Client: The target is a bacterial DNA-binding transcriptional regulator of the MarR family: MSREKLDTLRSDVANEMQRMQASVDAFDALAASVLGINRTDLRCLELLMQTEFATPGILGPALGLTTGSVTAMLDRLEQLGHLSRSADPADRRKVLVCITPAARAKTWGLYSPFASEGTRLLEPYTAEQLALLAGFLRESRLLYERELKRVQALPVPEKPVKKRRSRPAASKP

The starting minibinder is: MSELDRLMEREAGAQIFAQNLKKFQRENGIEHPTREDLERFLRQVAKDPWNSYGLSHFTPDYRELAEEYLAA

Where do they meet?

Consultant: The binder's second helix lies by the target's Gln50, Ile58 and the loop between them. A long binder loop reaches target helices bearing Arg43, Glu46, Trp108 and Tyr111. All structures and effects on binding here come from computation, not experiment.

Client: Take arginine in place of Ala12, in the binder's second helix. The alanine grazes the target's Leu47, Ile58 and Ala62.

Consultant: It underperforms the starting design in silico. Arginine rests against Ala62 alone, and a long, charged side chain probably suits this nonpolar patch poorly.

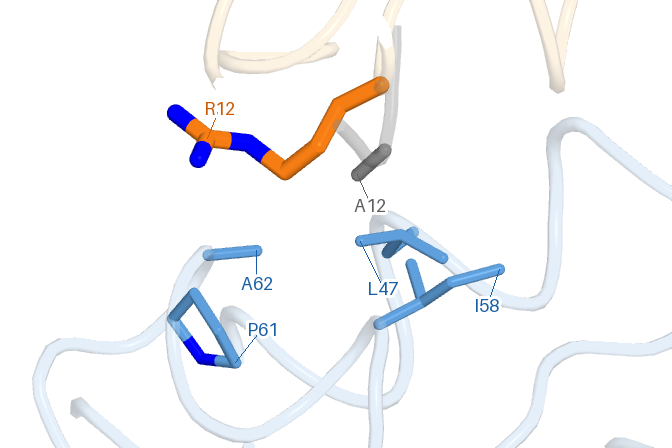
Arginine in place of Ala12 near target Leu47, Ile58 and Ala62, with the old side chain gray, the new orange and target residues blue. Each close-up shows one of several predicted models, with close polar atoms joined by dashes; the text counts only contacts that most of the models share.

Client: What about valine in place of Glu3, a first-helix residue without steady target contact?

Consultant: That outperforms the start in silico and becomes the working design. Valine makes no steady contact either. Binder Asn51 and His57 gain hydrogen bonds to target Gln50 and Arg43 respectively, so any benefit seems indirect.

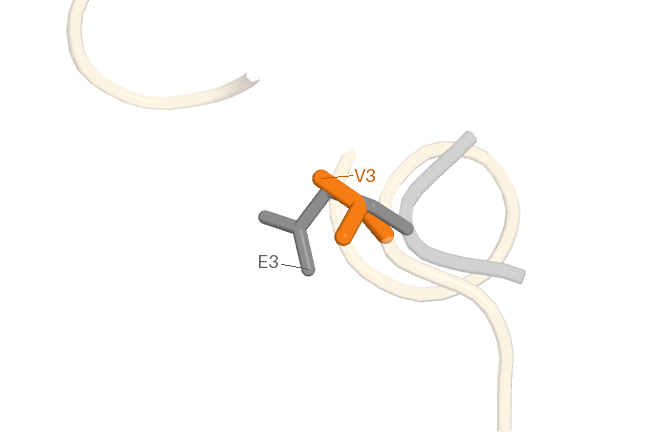
Valine in place of Glu3, with no target residue close enough to draw.

Client: Suppose we combine phenylalanine in place of Gln15, which touches target Ile58, with glutamate in place of the binder's Arg43, a third-helix residue lacking steady contact.

Consultant: The pair outperforms the working design in silico, and both carry forward. Phe15 spreads across the target's Thr51, Phe53, Ala54 and Ile58, while Glu43 stays unengaged and three hydrogen bonds disappear elsewhere. Covering nonpolar surface plausibly helps, but neither substitution is isolated.

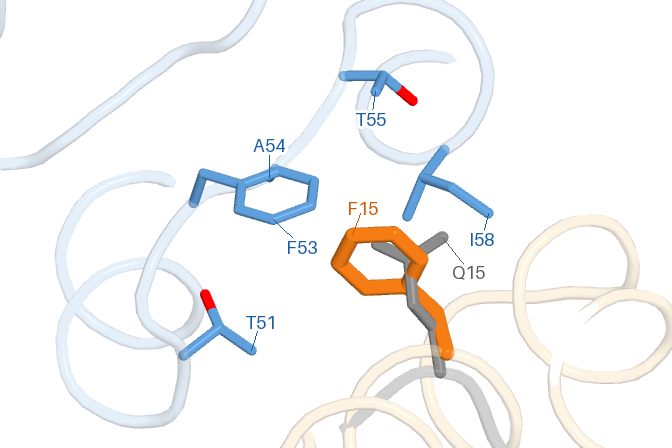
Phenylalanine in place of Gln15, by target Thr51, Phe53, Ala54 and Ile58.

Client: And aspartate in place of Pro49, which leans on target Trp108 from the binder's long loop?

Consultant: The computed result is about level, so proline stays. Aspartate also touches Trp108, suggesting that this contact does not require proline's ring.

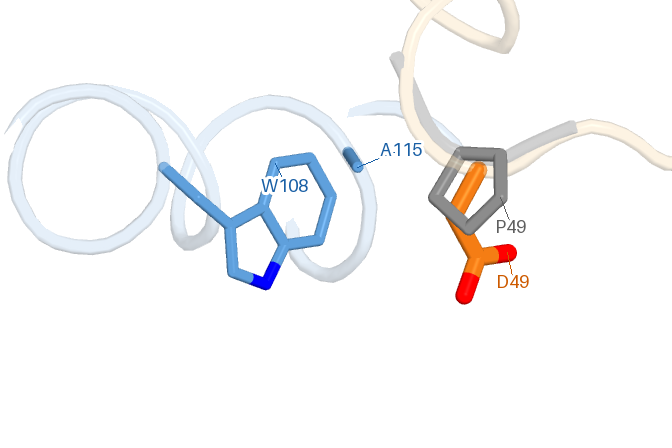
Aspartate in place of Pro49, near target Trp108 and Ala115.

Client: Met8, in the binder's first helix, brushes target Phe53 and Ile58. How does phenylalanine fare there?

Consultant: It underperforms in silico and is dropped. Only a faint Ile58 contact remains; perhaps a rigid ring cannot settle beside Phe53 as flexible methionine can.

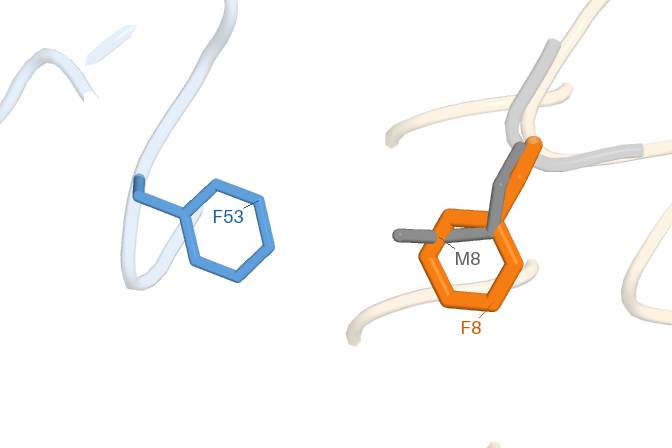
Phenylalanine in place of Met8, near target Phe53.

Client: What of proline in place of Glu11, a loop residue just reaching target Ile58?

Consultant: In silico this design underperforms, so glutamate remains. Proline has no steady contact, and its constrained backbone may disturb the approach to the second helix.

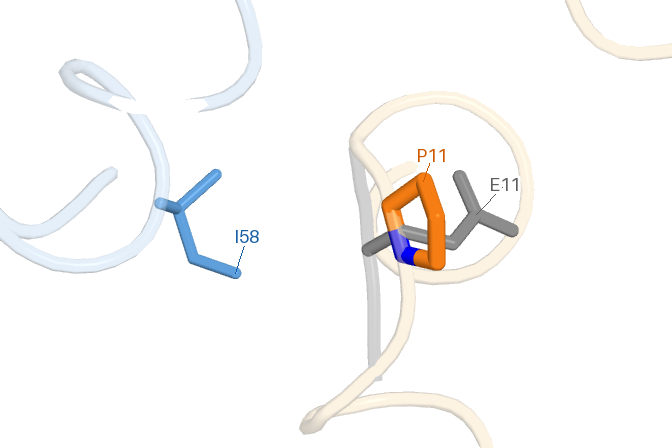
Proline in place of Glu11, near target Ile58.

Client: Consider arginine in place of Gln19 with isoleucine in place of Pro49. The glutamine touches target Thr51 and Phe53 and hydrogen-bonds to the backbone of Glu52 and Phe53; the proline meets Trp108.

Consultant: Together they roughly match the working design in silico, and neither is kept. Arg19 retains only the Phe53 contact, and Ile49 leaves Trp108. Binder Trp50 gains target Ala115, Gly118 and Thr119, possibly offsetting the losses.

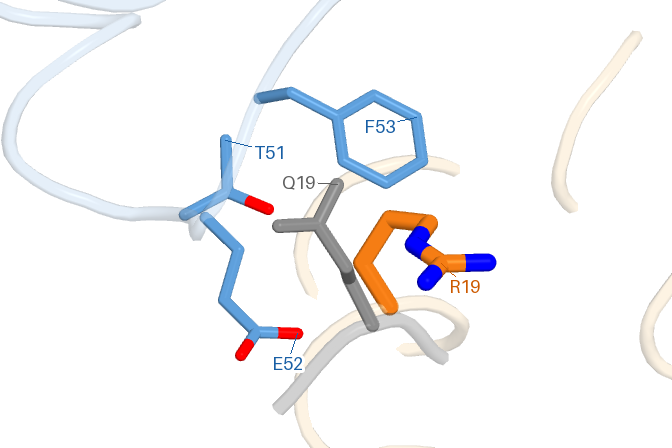
Arginine in place of Gln19, by target Thr51, Glu52 and Phe53.

Client: Would tyrosine in place of Phe15 matter? That ring covers target Thr51, Phe53, Ala54 and Ile58.

Consultant: The prediction hardly moves, and phenylalanine stays. Tyrosine keeps those contacts and hydrogen-bonds to the Phe53 backbone, which may merely repay the cost of shedding water.

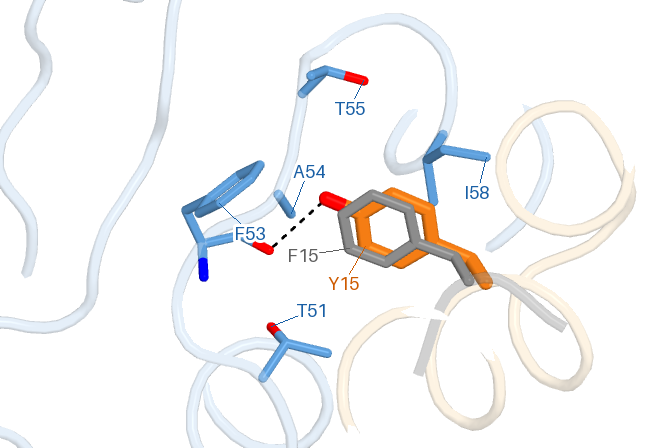
Tyrosine in place of Phe15, by target Thr51, Phe53, Ala54 and Ile58.

Client: In the long loop, take tyrosine in place of Leu55 and leucine in place of Phe58. Leu55 touches target Tyr111 and Phe114; Phe58 sits among Arg43, Leu47, Ala62 and Leu63.

Consultant: It is a tie in silico, so neither carries forward. Tyr55 trades Phe114 for Val24, Leu58 keeps only Leu47, and binder His57 loses a hydrogen bond to target Glu46. The contacts do not explain why these losses cost so little.

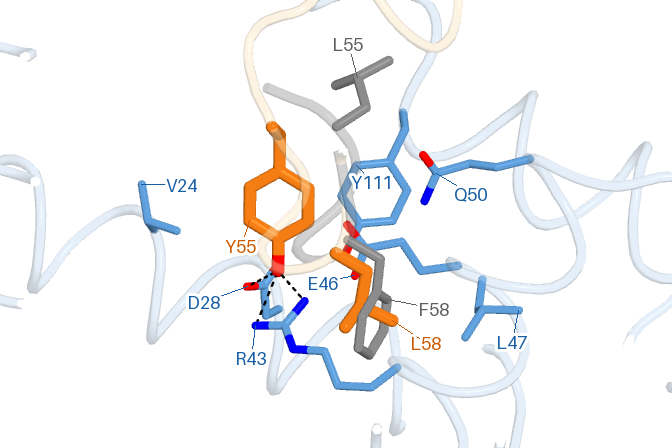
Tyrosine in place of Leu55 and leucine in place of Phe58, near target Val24, Leu47 and Tyr111.

Client: How about asparagine in place of Gln19, which touches target Thr51 and Phe53 and bonds to that loop's backbone?

Consultant: Asparagine outperforms glutamine in silico and joins the working design. It hydrogen-bonds to Thr51 and the Phe53 backbone while still touching Phe53. Binder Asn20 also bonds to Thr51, and binder Asn51 regains target Gln50. The shorter amide may let this polar network fit more snugly.

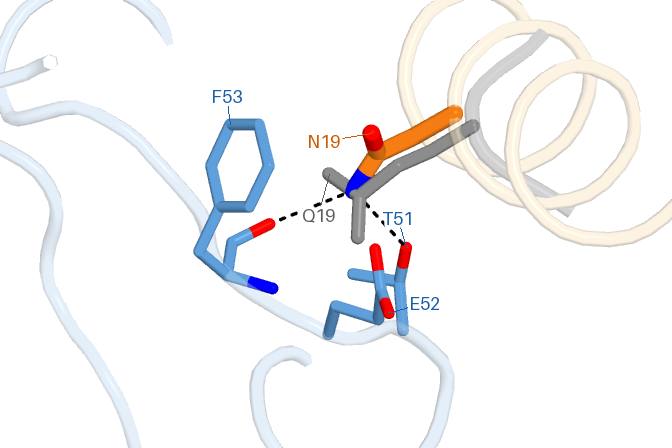
Asparagine in place of Gln19, by target Thr51, Glu52 and Phe53.

Client: Binder His57 hydrogen-bonds to target Arg43 and Glu46. What does proline in its place do?

Consultant: Computed performance is similar, and histidine is retained. Proline touches Arg43 but forms none of those bonds, so either they add little or a stiffer loop compensates.

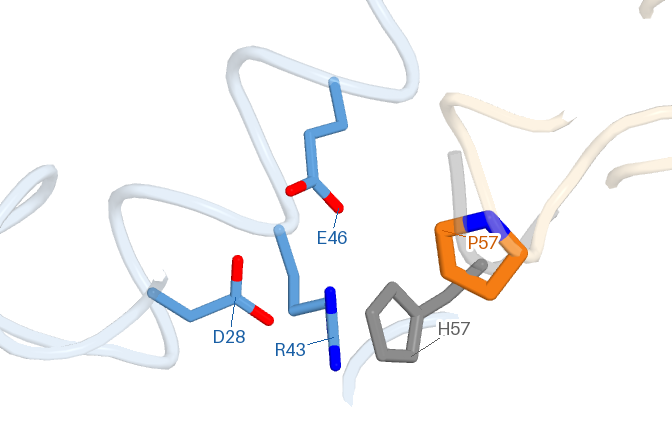
Proline in place of His57, near target Arg43 and Glu46.

Client: With Asn19 present, what about tyrosine in place of Phe15, which now touches target Phe53, Ala54 and Ile58?

Consultant: Again they draw level in silico, and phenylalanine stays. Tyrosine bonds to the Phe53 backbone and touches Ala54 and Ile58, but binder Met8 loses Phe53, perhaps cancelling any gain.

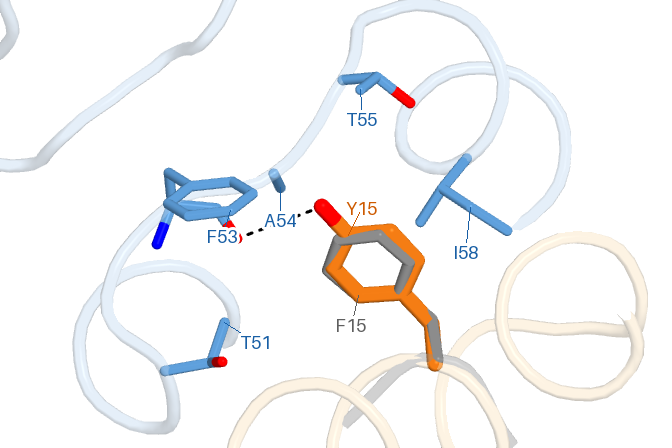
Tyrosine in place of Phe15, near target Phe53, Ala54 and Ile58.

Client: Take alanine in place of Leu38, which lacks steady target contact, plus phenylalanine in place of Trp50. The tryptophan bonds to target Glu46's backbone and touches Glu46, Met49, Gln50, Thr107, Trp108 and Tyr111.

Consultant: The pair comes out about even in silico and is set aside. Ala38 stays unengaged, while Phe50 holds only Met49, Gln50 and Trp108. A smaller ring may suffice, though the accompanying substitution clouds that inference.

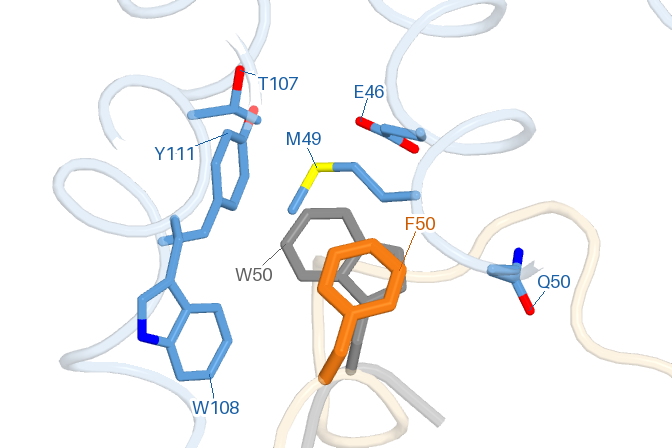
Phenylalanine in place of Trp50, by target Met49, Gln50 and Trp108.

Client: And aspartate in place of Glu11, with its light touch on target Ile58?

Consultant: No real difference is predicted, so glutamate stays. Aspartate grazes Ile58 too, suggesting that side-chain length matters little here.

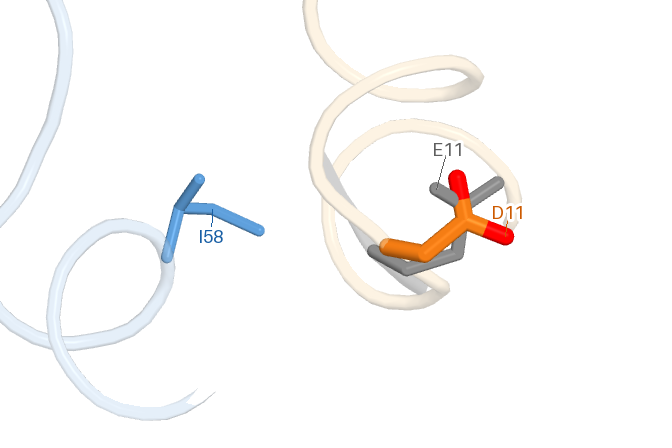
Aspartate in place of Glu11, near target Ile58.

Client: What happens with tyrosine in place of Phe58, amid target Arg43, Leu47, Ala62 and Leu63?

Consultant: It is on a par in silico and is not adopted. Tyrosine keeps those neighbors and bonds to Ala62's backbone and, through its own backbone, to Gln50. Binder Asn51 and Thr59 lose their Gln50 bonds, probably evening things out.

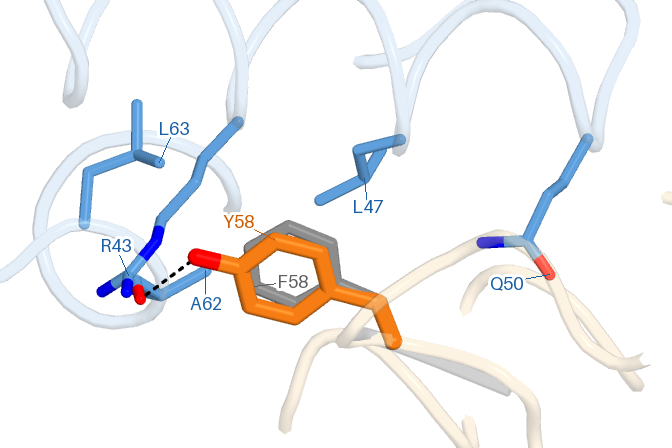
Tyrosine in place of Phe58, among target Arg43, Leu47, Gln50, Ala62 and Leu63.

Client: What about leucine in place of Phe15, the ring against target Phe53, Ala54 and Ile58?

Consultant: Leucine keeps pace in silico without displacing phenylalanine. It touches Thr51, Ala54 and Ile58, so nonpolar bulk may matter more than aromaticity.

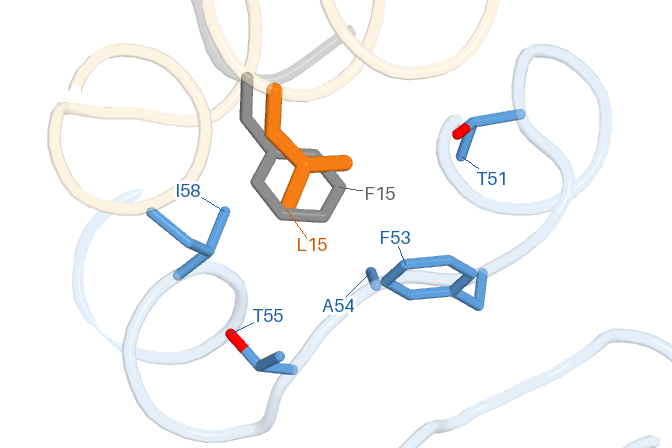
Leucine in place of Phe15, by target Thr51, Ala54 and Ile58.

Client: Which design is best overall?

Consultant: The one carrying Val3, Phe15, Asn19 and Glu43. It outperforms the start by a wide margin in silico, with a confidently predicted interface: MSVLDRLMEREAGAFIFANNLKKFQRENGIEHPTREDLERFLEQVAKDPWNSYGLSHFTPDYRELAEEYLAA

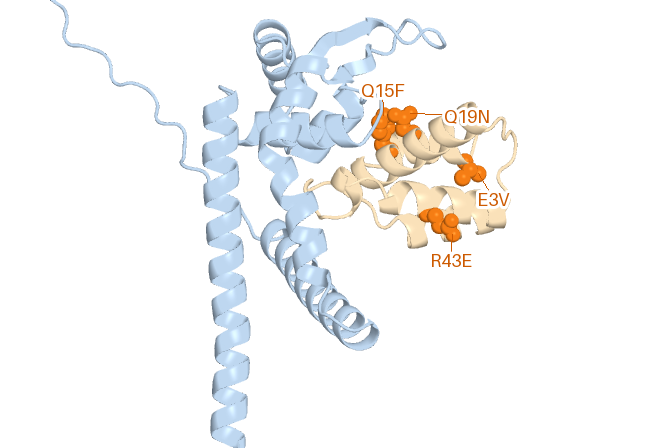
The final complex, with the target pale blue, the binder pale orange and substituted side chains as orange spheres.

Client: So what does this target want?

Consultant: The predictions favor a sizeable hydrophobic side chain at binder position 15, against target Ala54 and Ile58, and a short amide at 19, bonding to target Thr51 and the Phe53 backbone. Valine is preferred to glutamate at 3, apparently indirectly.

In the modelled binder loop, aromatic residues at 50 and 58 cover the patches around target Trp108 and Leu47, while Asn51, Ser56 and Thr59 bond to target Gln50. That loop tolerates several substitutions, and tyrosine's extra hydrogen bonds at 15 or 58 bring no predicted gain. The predictions argue against arginine at 12, phenylalanine at 8 and proline at 11, all beside target Ile58.